# A helical minibinder against a ricin B lectin domain

The surface this binder covers is a patchwork of short strands and loops on a ricin B lectin domain-containing protein from Agaricales. The strands present a proline, aliphatic side chains and a tryptophan, while the surrounding loops add a phenylalanine, exposed backbone and polar groups. All structures and outcomes here are computational predictions, with no laboratory measurement behind them.

Target sequence: MSQPQEGQKDKIVNAKTGTVLDVSGVDNQTISGYTDHGGDNQKFRLEKNDEGRWLFRVSHTDHYVGVNGFTGDGTPLVAVEEPFGWDMYPDDEDGSVYRIYVPGAPAPLNWDLSDHGSATPGTIVTLWGKWEGRHQCWRFVEA

Starting binder, 68 residues: SEFLNKLKILQEIAEGLDPAEVNAVFVEHMREARELSDEEGITFKEAGAKLHEKYLAILREMKARANQ

Modelled complex:
């Protein structure tokens, strides 16, 4: 029902906190969990690249969710100008929510709302090794 | 943010160094930040920022050795 669909514009909602993925309107780079205020900086167009990987294009700048510099536990998500492809799969325990992995890492690294999934607005989202925490799971809601 | 700005400084210092060694330093920085955050009750980004000078010094030493 709330399945990610290519071409659809969605809010990306953390399964633990209910806060949404947010690209800062101040610096257009910082990605955090934030209170839903309906801004274009909280809405993402879902696309697929030629390799079949998912792209997340934020509506206010048309930049993409990506990473910059290094890849590992704690790598922050940032908005980047170039398309960045992600591997996305339903969670093994709850198929209504999704985990989003950086491709090519030697261990599964997926999106993680930091601070053990804090609902505090501005809590950064990073890569982290996959584990059972619901703060690593995301729901796609048509916006 | 302060956290991202400090990471950009570290990435600039690391320019030209062995990518695998650099990646290991950043991973250790983040693992120590998680540990400090849990121990002190501060946010992950605050902990990462507090450890900045330590990891800056590590990268500067790596850069100095690479230039020998």
């Amino acid at each position: 029902m709330s399945q990610p669909q290519e071409g659809q514009k969605d809010k990306i909602v953390n399964a633990k906190t209910g806060t949404v993925l947010d690209v800062s309107g101040v610096d257009n780079q910082t990605i955090s969990g934030y209170t839903d205020h309906g801004g274009d900086n909280q809405k993402f167009r879902l696309e697929k690249n030629d390799e079949g990987r998912w792209l997340f294009r934020v509506s206010h700048t048309d930049h993409y969710v990506g990473v910059n510099g290094f890849t590992g536990d704690g790598t922050p998500l940032v908005a980047v100008e170039e398309p960045f492809g992600w591997d996305m799969y339903p969670d093994d325990e709850d198929g209504s929510v999704y985990r989003i992995y950086v491709p090519g890492a030697p261990a599964p690294l997926n999106w993680d709302l930091s601070d053990h999934g804090s609902a505090t607005p501005g809590t950064i989202v990073t890569l982290w090794g996959k584990w059972e925490g619901r703060h690593q799971c995301w729901r796609f809601v048509e916006a | 943010s302060e956290f991202l700005n400090k990471l950009k400084i570290l990435q600039e210092i690391a320019e030209g160094l062995d990518p695998a060694e650099v990646n290991a330093v950043f991973v250790e920085h983040m693992r120590e930040a998680r540990e400090l955050s849990d121990e002190e009750g501060i946010t992950f980004k605050e902990a990462g920022a507090k450890l900045h000078e330590k990891y800056l010094a590590i990268l500067r030493e790596m850069k100095a050795r690479a230039n020998q």

The binder's first helix lies near the target's P76 and V78, its second runs from the F70 loop toward W128, and its third begins beside I124. Each round makes one mutation in the running best, initially the starting design, and is compared with it.

## Round 1: F3M

F3M is predicted to destabilize the complex severely, and the running best is unchanged. In helix 1, the phenylalanine rests against the target's P76 and I124. With methionine no reliable pose emerges, so we can only infer that a flexible, unbranched chain fills this hydrophobic spot poorly.

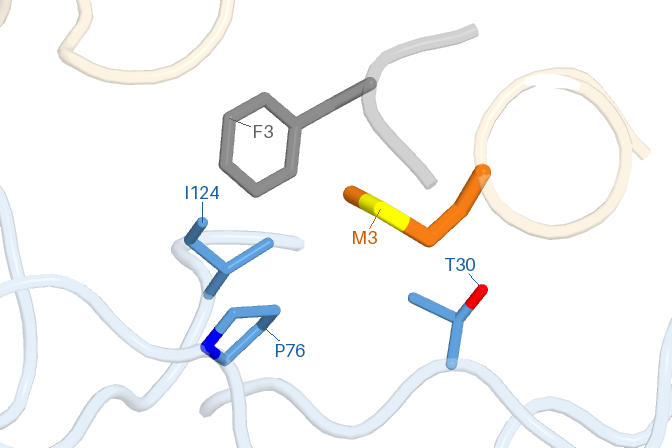
F3M overlaid on the earlier pose near the target's T30, P76 and I124, with the old side chain gray, the new one orange and target residues blue. Dashes in these pictures mark polar contacts in a single prediction; the discussion ignores those that don't recur across predictions.

## Round 2: R34L

R34L is expected to reduce affinity sharply and is dropped. This helix 2 arginine lies against the target's W128, whereas the leucine variant has no dependable placement. Arginine can lay its long chain and flat, charged tip over an indole ring, which leucine presumably cannot imitate.

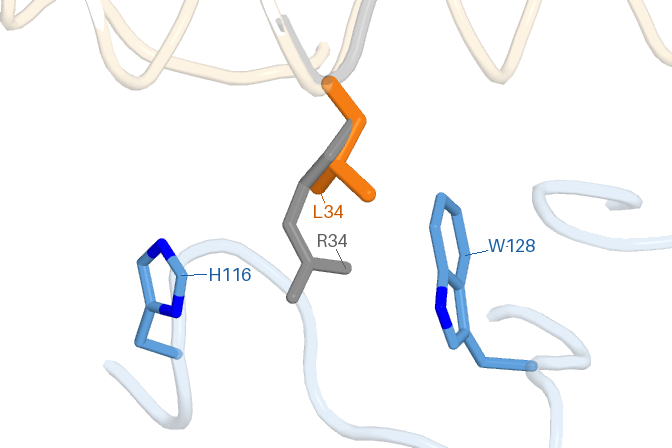
R34L overlaid on the earlier pose, with the target's H116 and W128.

## Round 3: R34S

With R34S, the complex is again predicted to be strongly destabilized, so arginine stays. The binding mode becomes uncertain here too. Serine is polar but probably far too short to cover the target's W128.

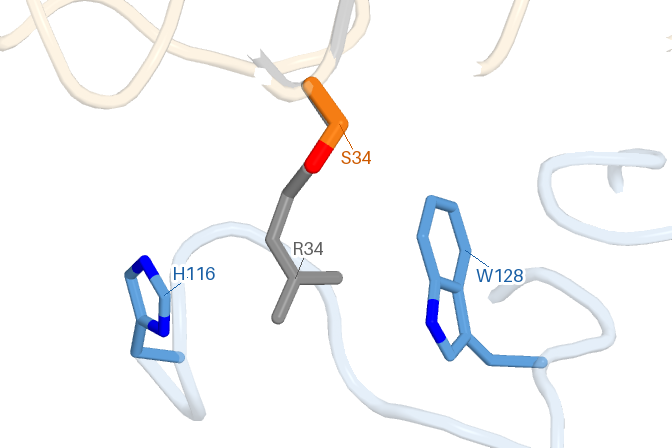
R34S overlaid on the earlier pose, beside the target's H116 and W128.

## Round 4: F44I

A large reduction in affinity is expected from F44I, which is discarded. At the start of helix 3, F44 nestles among the target's G74, S114, I124 and W128, and its backbone hydrogen-bonds to D115. The variant cannot be placed with confidence, suggesting that hydrophobicity is insufficient without the ring's broad, flat shape.

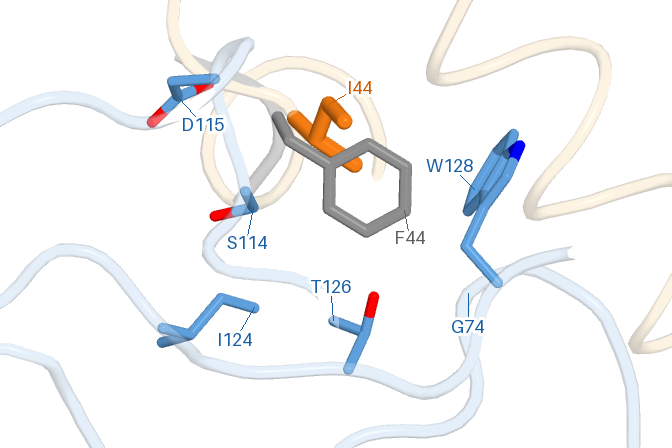
F44I overlaid on the earlier pose, among the target's G74, S114, D115, I124, T126 and W128.

## Round 5: L56E

L56E is predicted to stabilize the complex and becomes the running best. Neither residue at this helix 3 position makes lasting contact with the target. Elsewhere, the binder's V27 picks up the target's G72, while L7, M30 and F44 lose their packing against the target's F70, D73 and G74, respectively. The binder may settle a little differently, but these shifts do not clearly explain the gain.

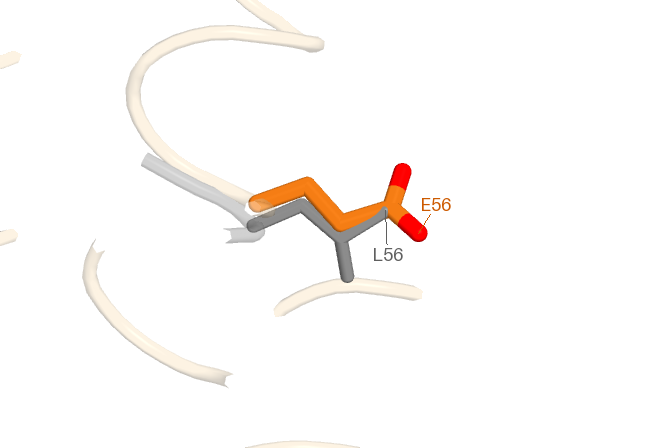
L56E, with no target residue near enough to be drawn.

## Round 6: S1Y

S1Y is expected to reduce affinity greatly and is not kept. The N-terminal serine hydrogen-bonds to the target's D27 through backbone, and also packs against and hydrogen-bonds to T30. Tyrosine trades all this for packing on the target's V26 and D27. The binder's L4 also loses the target's Q29, and its V27 loses G72, so the bulky ring probably unseats a close polar fit.

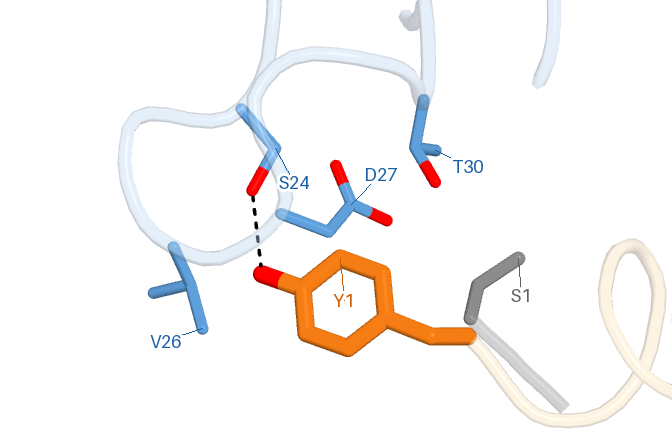
S1Y beside the target's S24, V26, D27 and T30.

## Round 7: F44W

The prediction for F44W is a heavily destabilized complex, and phenylalanine is retained. In the running best, F44 fits against the target's S114, I124 and W128, but tryptophan yields no trustworthy pose. Its larger ring system may simply not fit the available space.

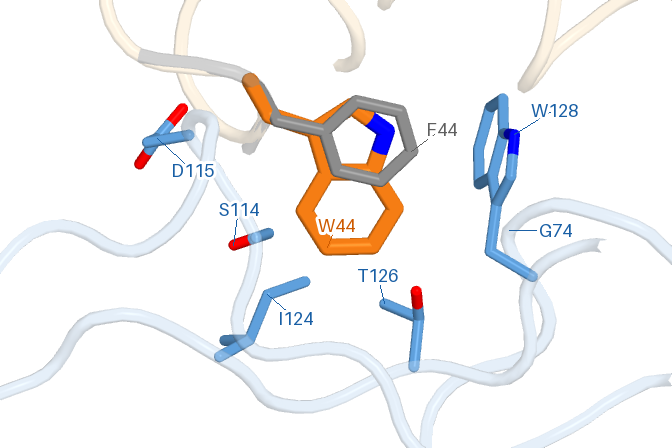
F44W overlaid on the earlier pose, with the target's G74, S114, D115, I124, T126 and W128.

## Round 8: Q11N

Q11N is expected to reduce affinity drastically, so it is set aside. The helix 1 glutamine hydrogen-bonds to the backbone of the target's N68, and the asparagine variant has no well-defined pose. The amide is preserved on a chain one methylene shorter, which points to reach as the likely problem.

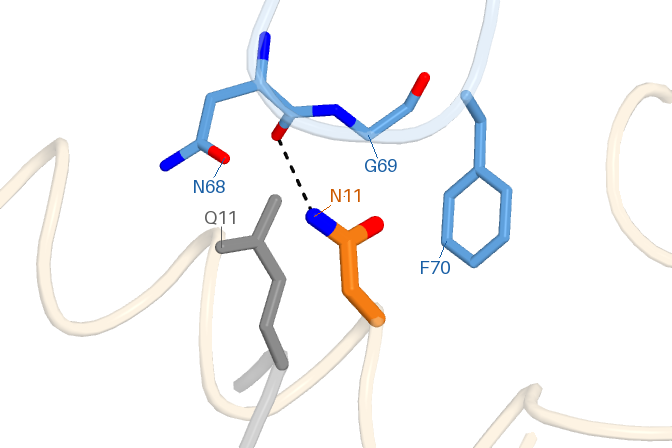
Q11N next to the target's N68, G69 and F70.

## Round 9: K8V

K8V is predicted to destabilize the complex, and lysine remains. From helix 1 it hydrogen-bonds to the target's Q29, while valine makes no persistent contact. The binder's F44 regains the target's G74, but its V27 loses G72. The missing hydrogen bond and valine's weak helix propensity could both contribute.

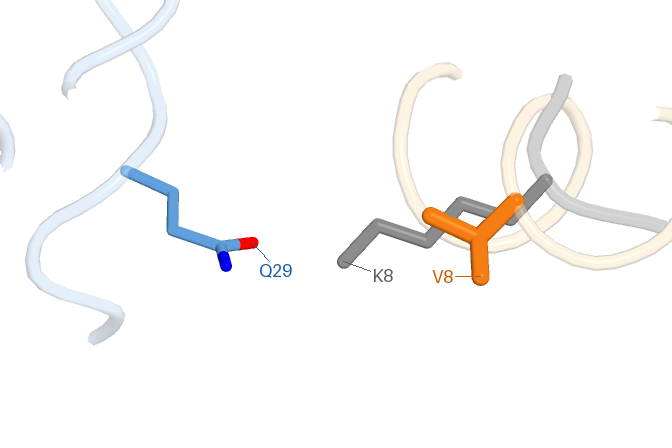
K8V near the target's Q29.

## Round 10: F26M

Affinity is expected to be enhanced by F26M, which joins L56E in the running best. Both side chains pack from helix 2 against the target's F70, and the only contact change is that the binder's T43 leaves the target's D115. Pliable methionine may mould itself to the ring better, though the contacts cannot establish that.

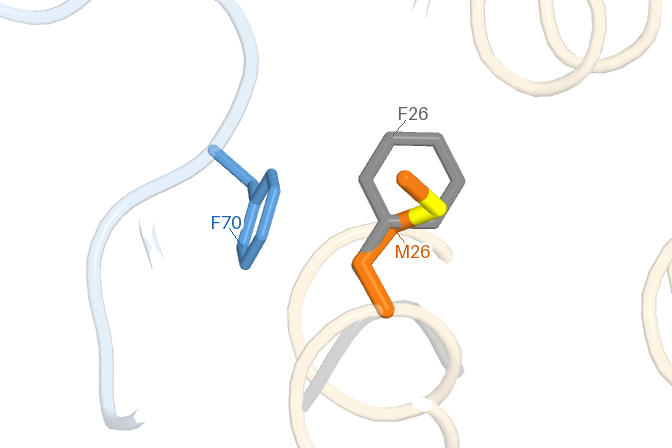
F26M against the target's F70.

## Round 11: L4A

L4A is predicted to destabilize the complex substantially and goes no further. This helix 1 leucine spans the target's Q29, T30, P76 and V78, none of which alanine steadily touches. The bond from the binder's K8 to the target's Q29 disappears as well, so leucine's bulk probably helps seat this end of the helix.

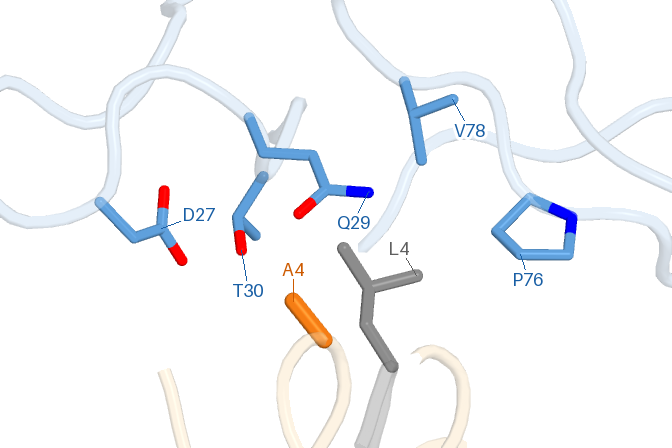
L4A among the target's D27, Q29, T30, P76 and V78.

## Round 12: E35R

E35R is expected to enhance affinity and is carried into the running best. Neither side chain at this helix 2 position holds a contact with the target, leaving the gain unexplained by contacts. The charge reversal might suit nearby acidic target residues such as D73, but that is conjecture.

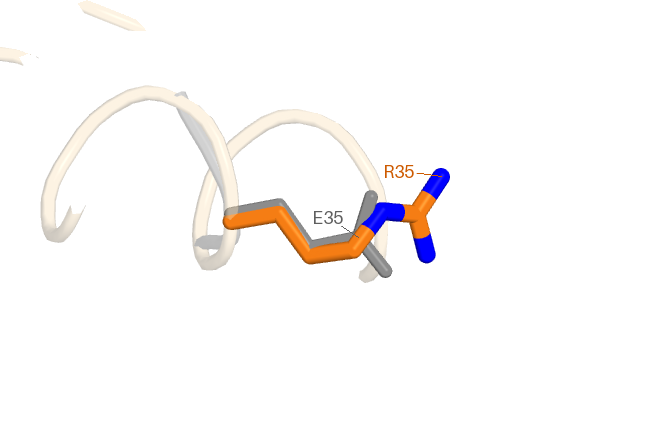
E35R, with no target residue close enough to show.

## Round 13: R34A

For R34A, strong destabilization of the complex is predicted, and the running best stands. Alanine removes the chain that covers the target's W128, and no convincing pose remains. Together with leucine and serine, this suggests a need for arginine's length, its charge, or both.

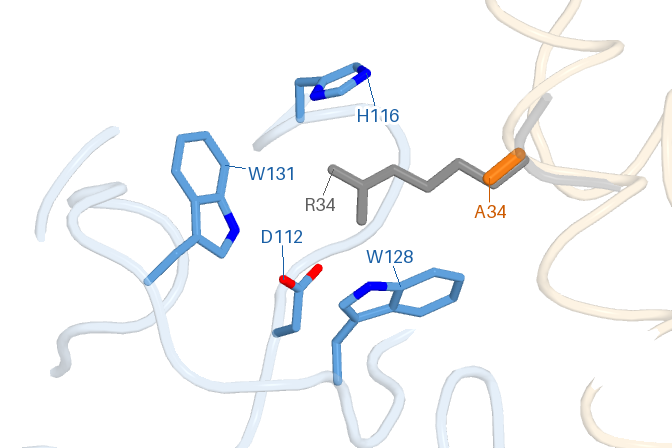
R34A overlaid on the earlier pose, with the target's D112, H116, W128 and W131.

## Round 14: F44H

F44H is expected to reduce affinity by a wide margin and is rejected. Histidine keeps the backbone bond to the target's D115 and the packing on W128, but gives up S114 and I124. The binder's K45 also loses its hydrogen bond to the backbone of the target's G122. Alongside isoleucine and tryptophan, this smaller, polar ring suggests that size, shape and hydrophobicity all matter here.

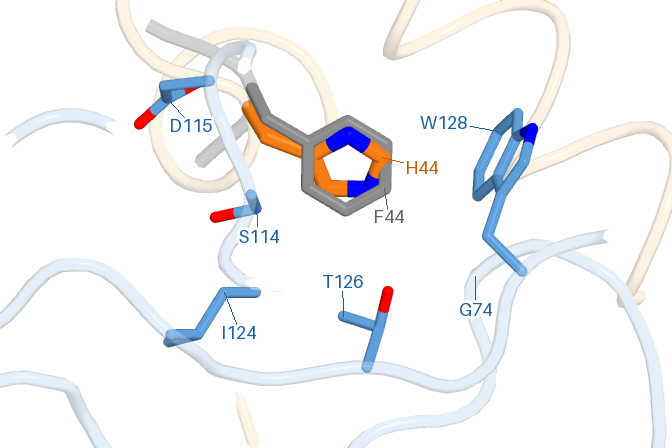
F44H among the target's G74, S114, D115, I124, T126 and W128.

## Round 15: F3L

F3L is predicted to leave the stability of the complex about the same, so the running best keeps phenylalanine. Leucine lets go of the target's P76 and only grazes I124. The binder's F44 gains the target's T126, while S1 loses its contacts with T30 and K45 its packing on I124. A ring thus seems dispensable, although the contacts do not explain why leucine is tolerated when methionine, in an earlier background, is not.

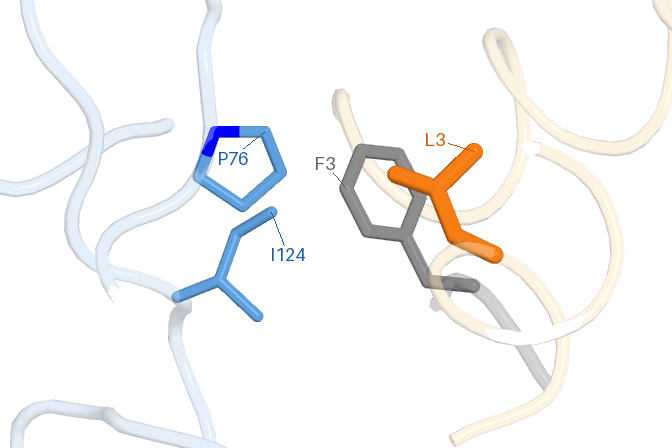
F3L beside the target's P76 and I124.

## Round 16: Q11R

Essentially no change in affinity is expected from Q11R, and it is not adopted. By now the glutamine packs against the target's G69 instead of bonding to N68, and arginine does likewise. Given the asparagine result, reaching this loop seems to matter more than carrying an amide.

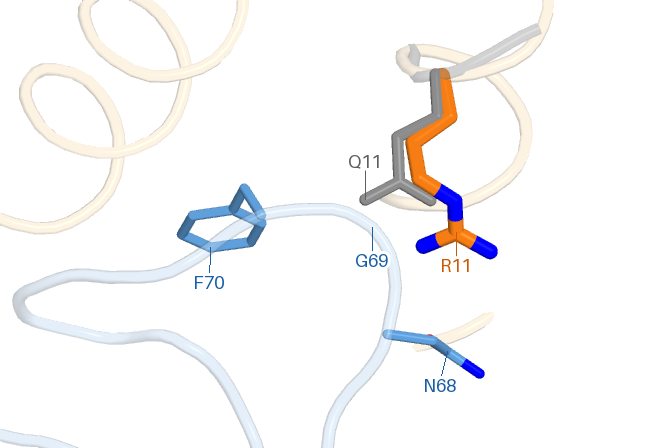
Q11R next to the target's N68, G69 and F70.

## The final design

The best design overall comes from round 12 and carries F26M, E35R and L56E. It is predicted to form a much more stable complex than the start, with a confidently modelled interface.

Final sequence: SEFLNKLKILQEIAEGLDPAEVNAVMVEHMREARRLSDEEGITFKEAGAKLHEKYEAILREMKARANQ

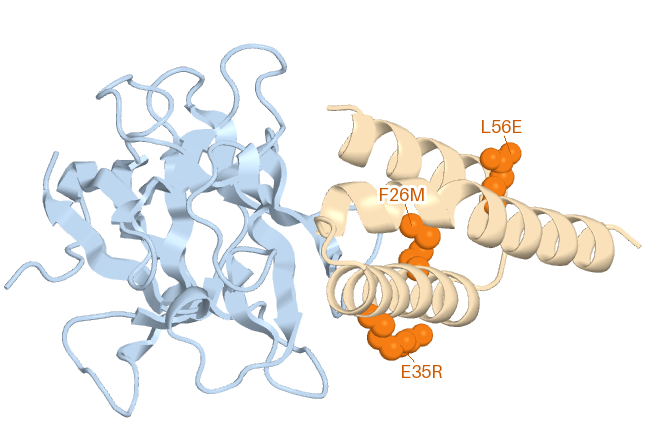
The final complex, with the target pale blue, the binder pale orange and the side chains that differ from the start as orange spheres.

## What this target wants from a binder

The predictions favor phenylalanine at binder position 44, against the target's S114, I124 and W128, and arginine at 34, against W128. In helix 1 they favor leucine at 4 over the target's P76 and V78, phenylalanine or leucine at 3, and a long polar side chain at 11. Serine at 1 is preferred to tyrosine, and lysine at 8 to valine, although that lysine's bond to the target's Q29 is not seen in the final model.

Against the target's F70, the predictions prefer methionine to phenylalanine at binder position 26, alongside the binder's V27 and M30. The binder's N23, R31, D38 and K45 make polar links to the target's T71, D73, H116 and G122, respectively, but were never mutated. Outside the contact surface, arginine at 35 and glutamate at 56 are favored for reasons that remain unclear.

The changes the predictions argue against are shortening binder positions 4, 11 or 34, methionine at 3, a bulky ring at 1, and aliphatic, larger or more polar substitutes for F44.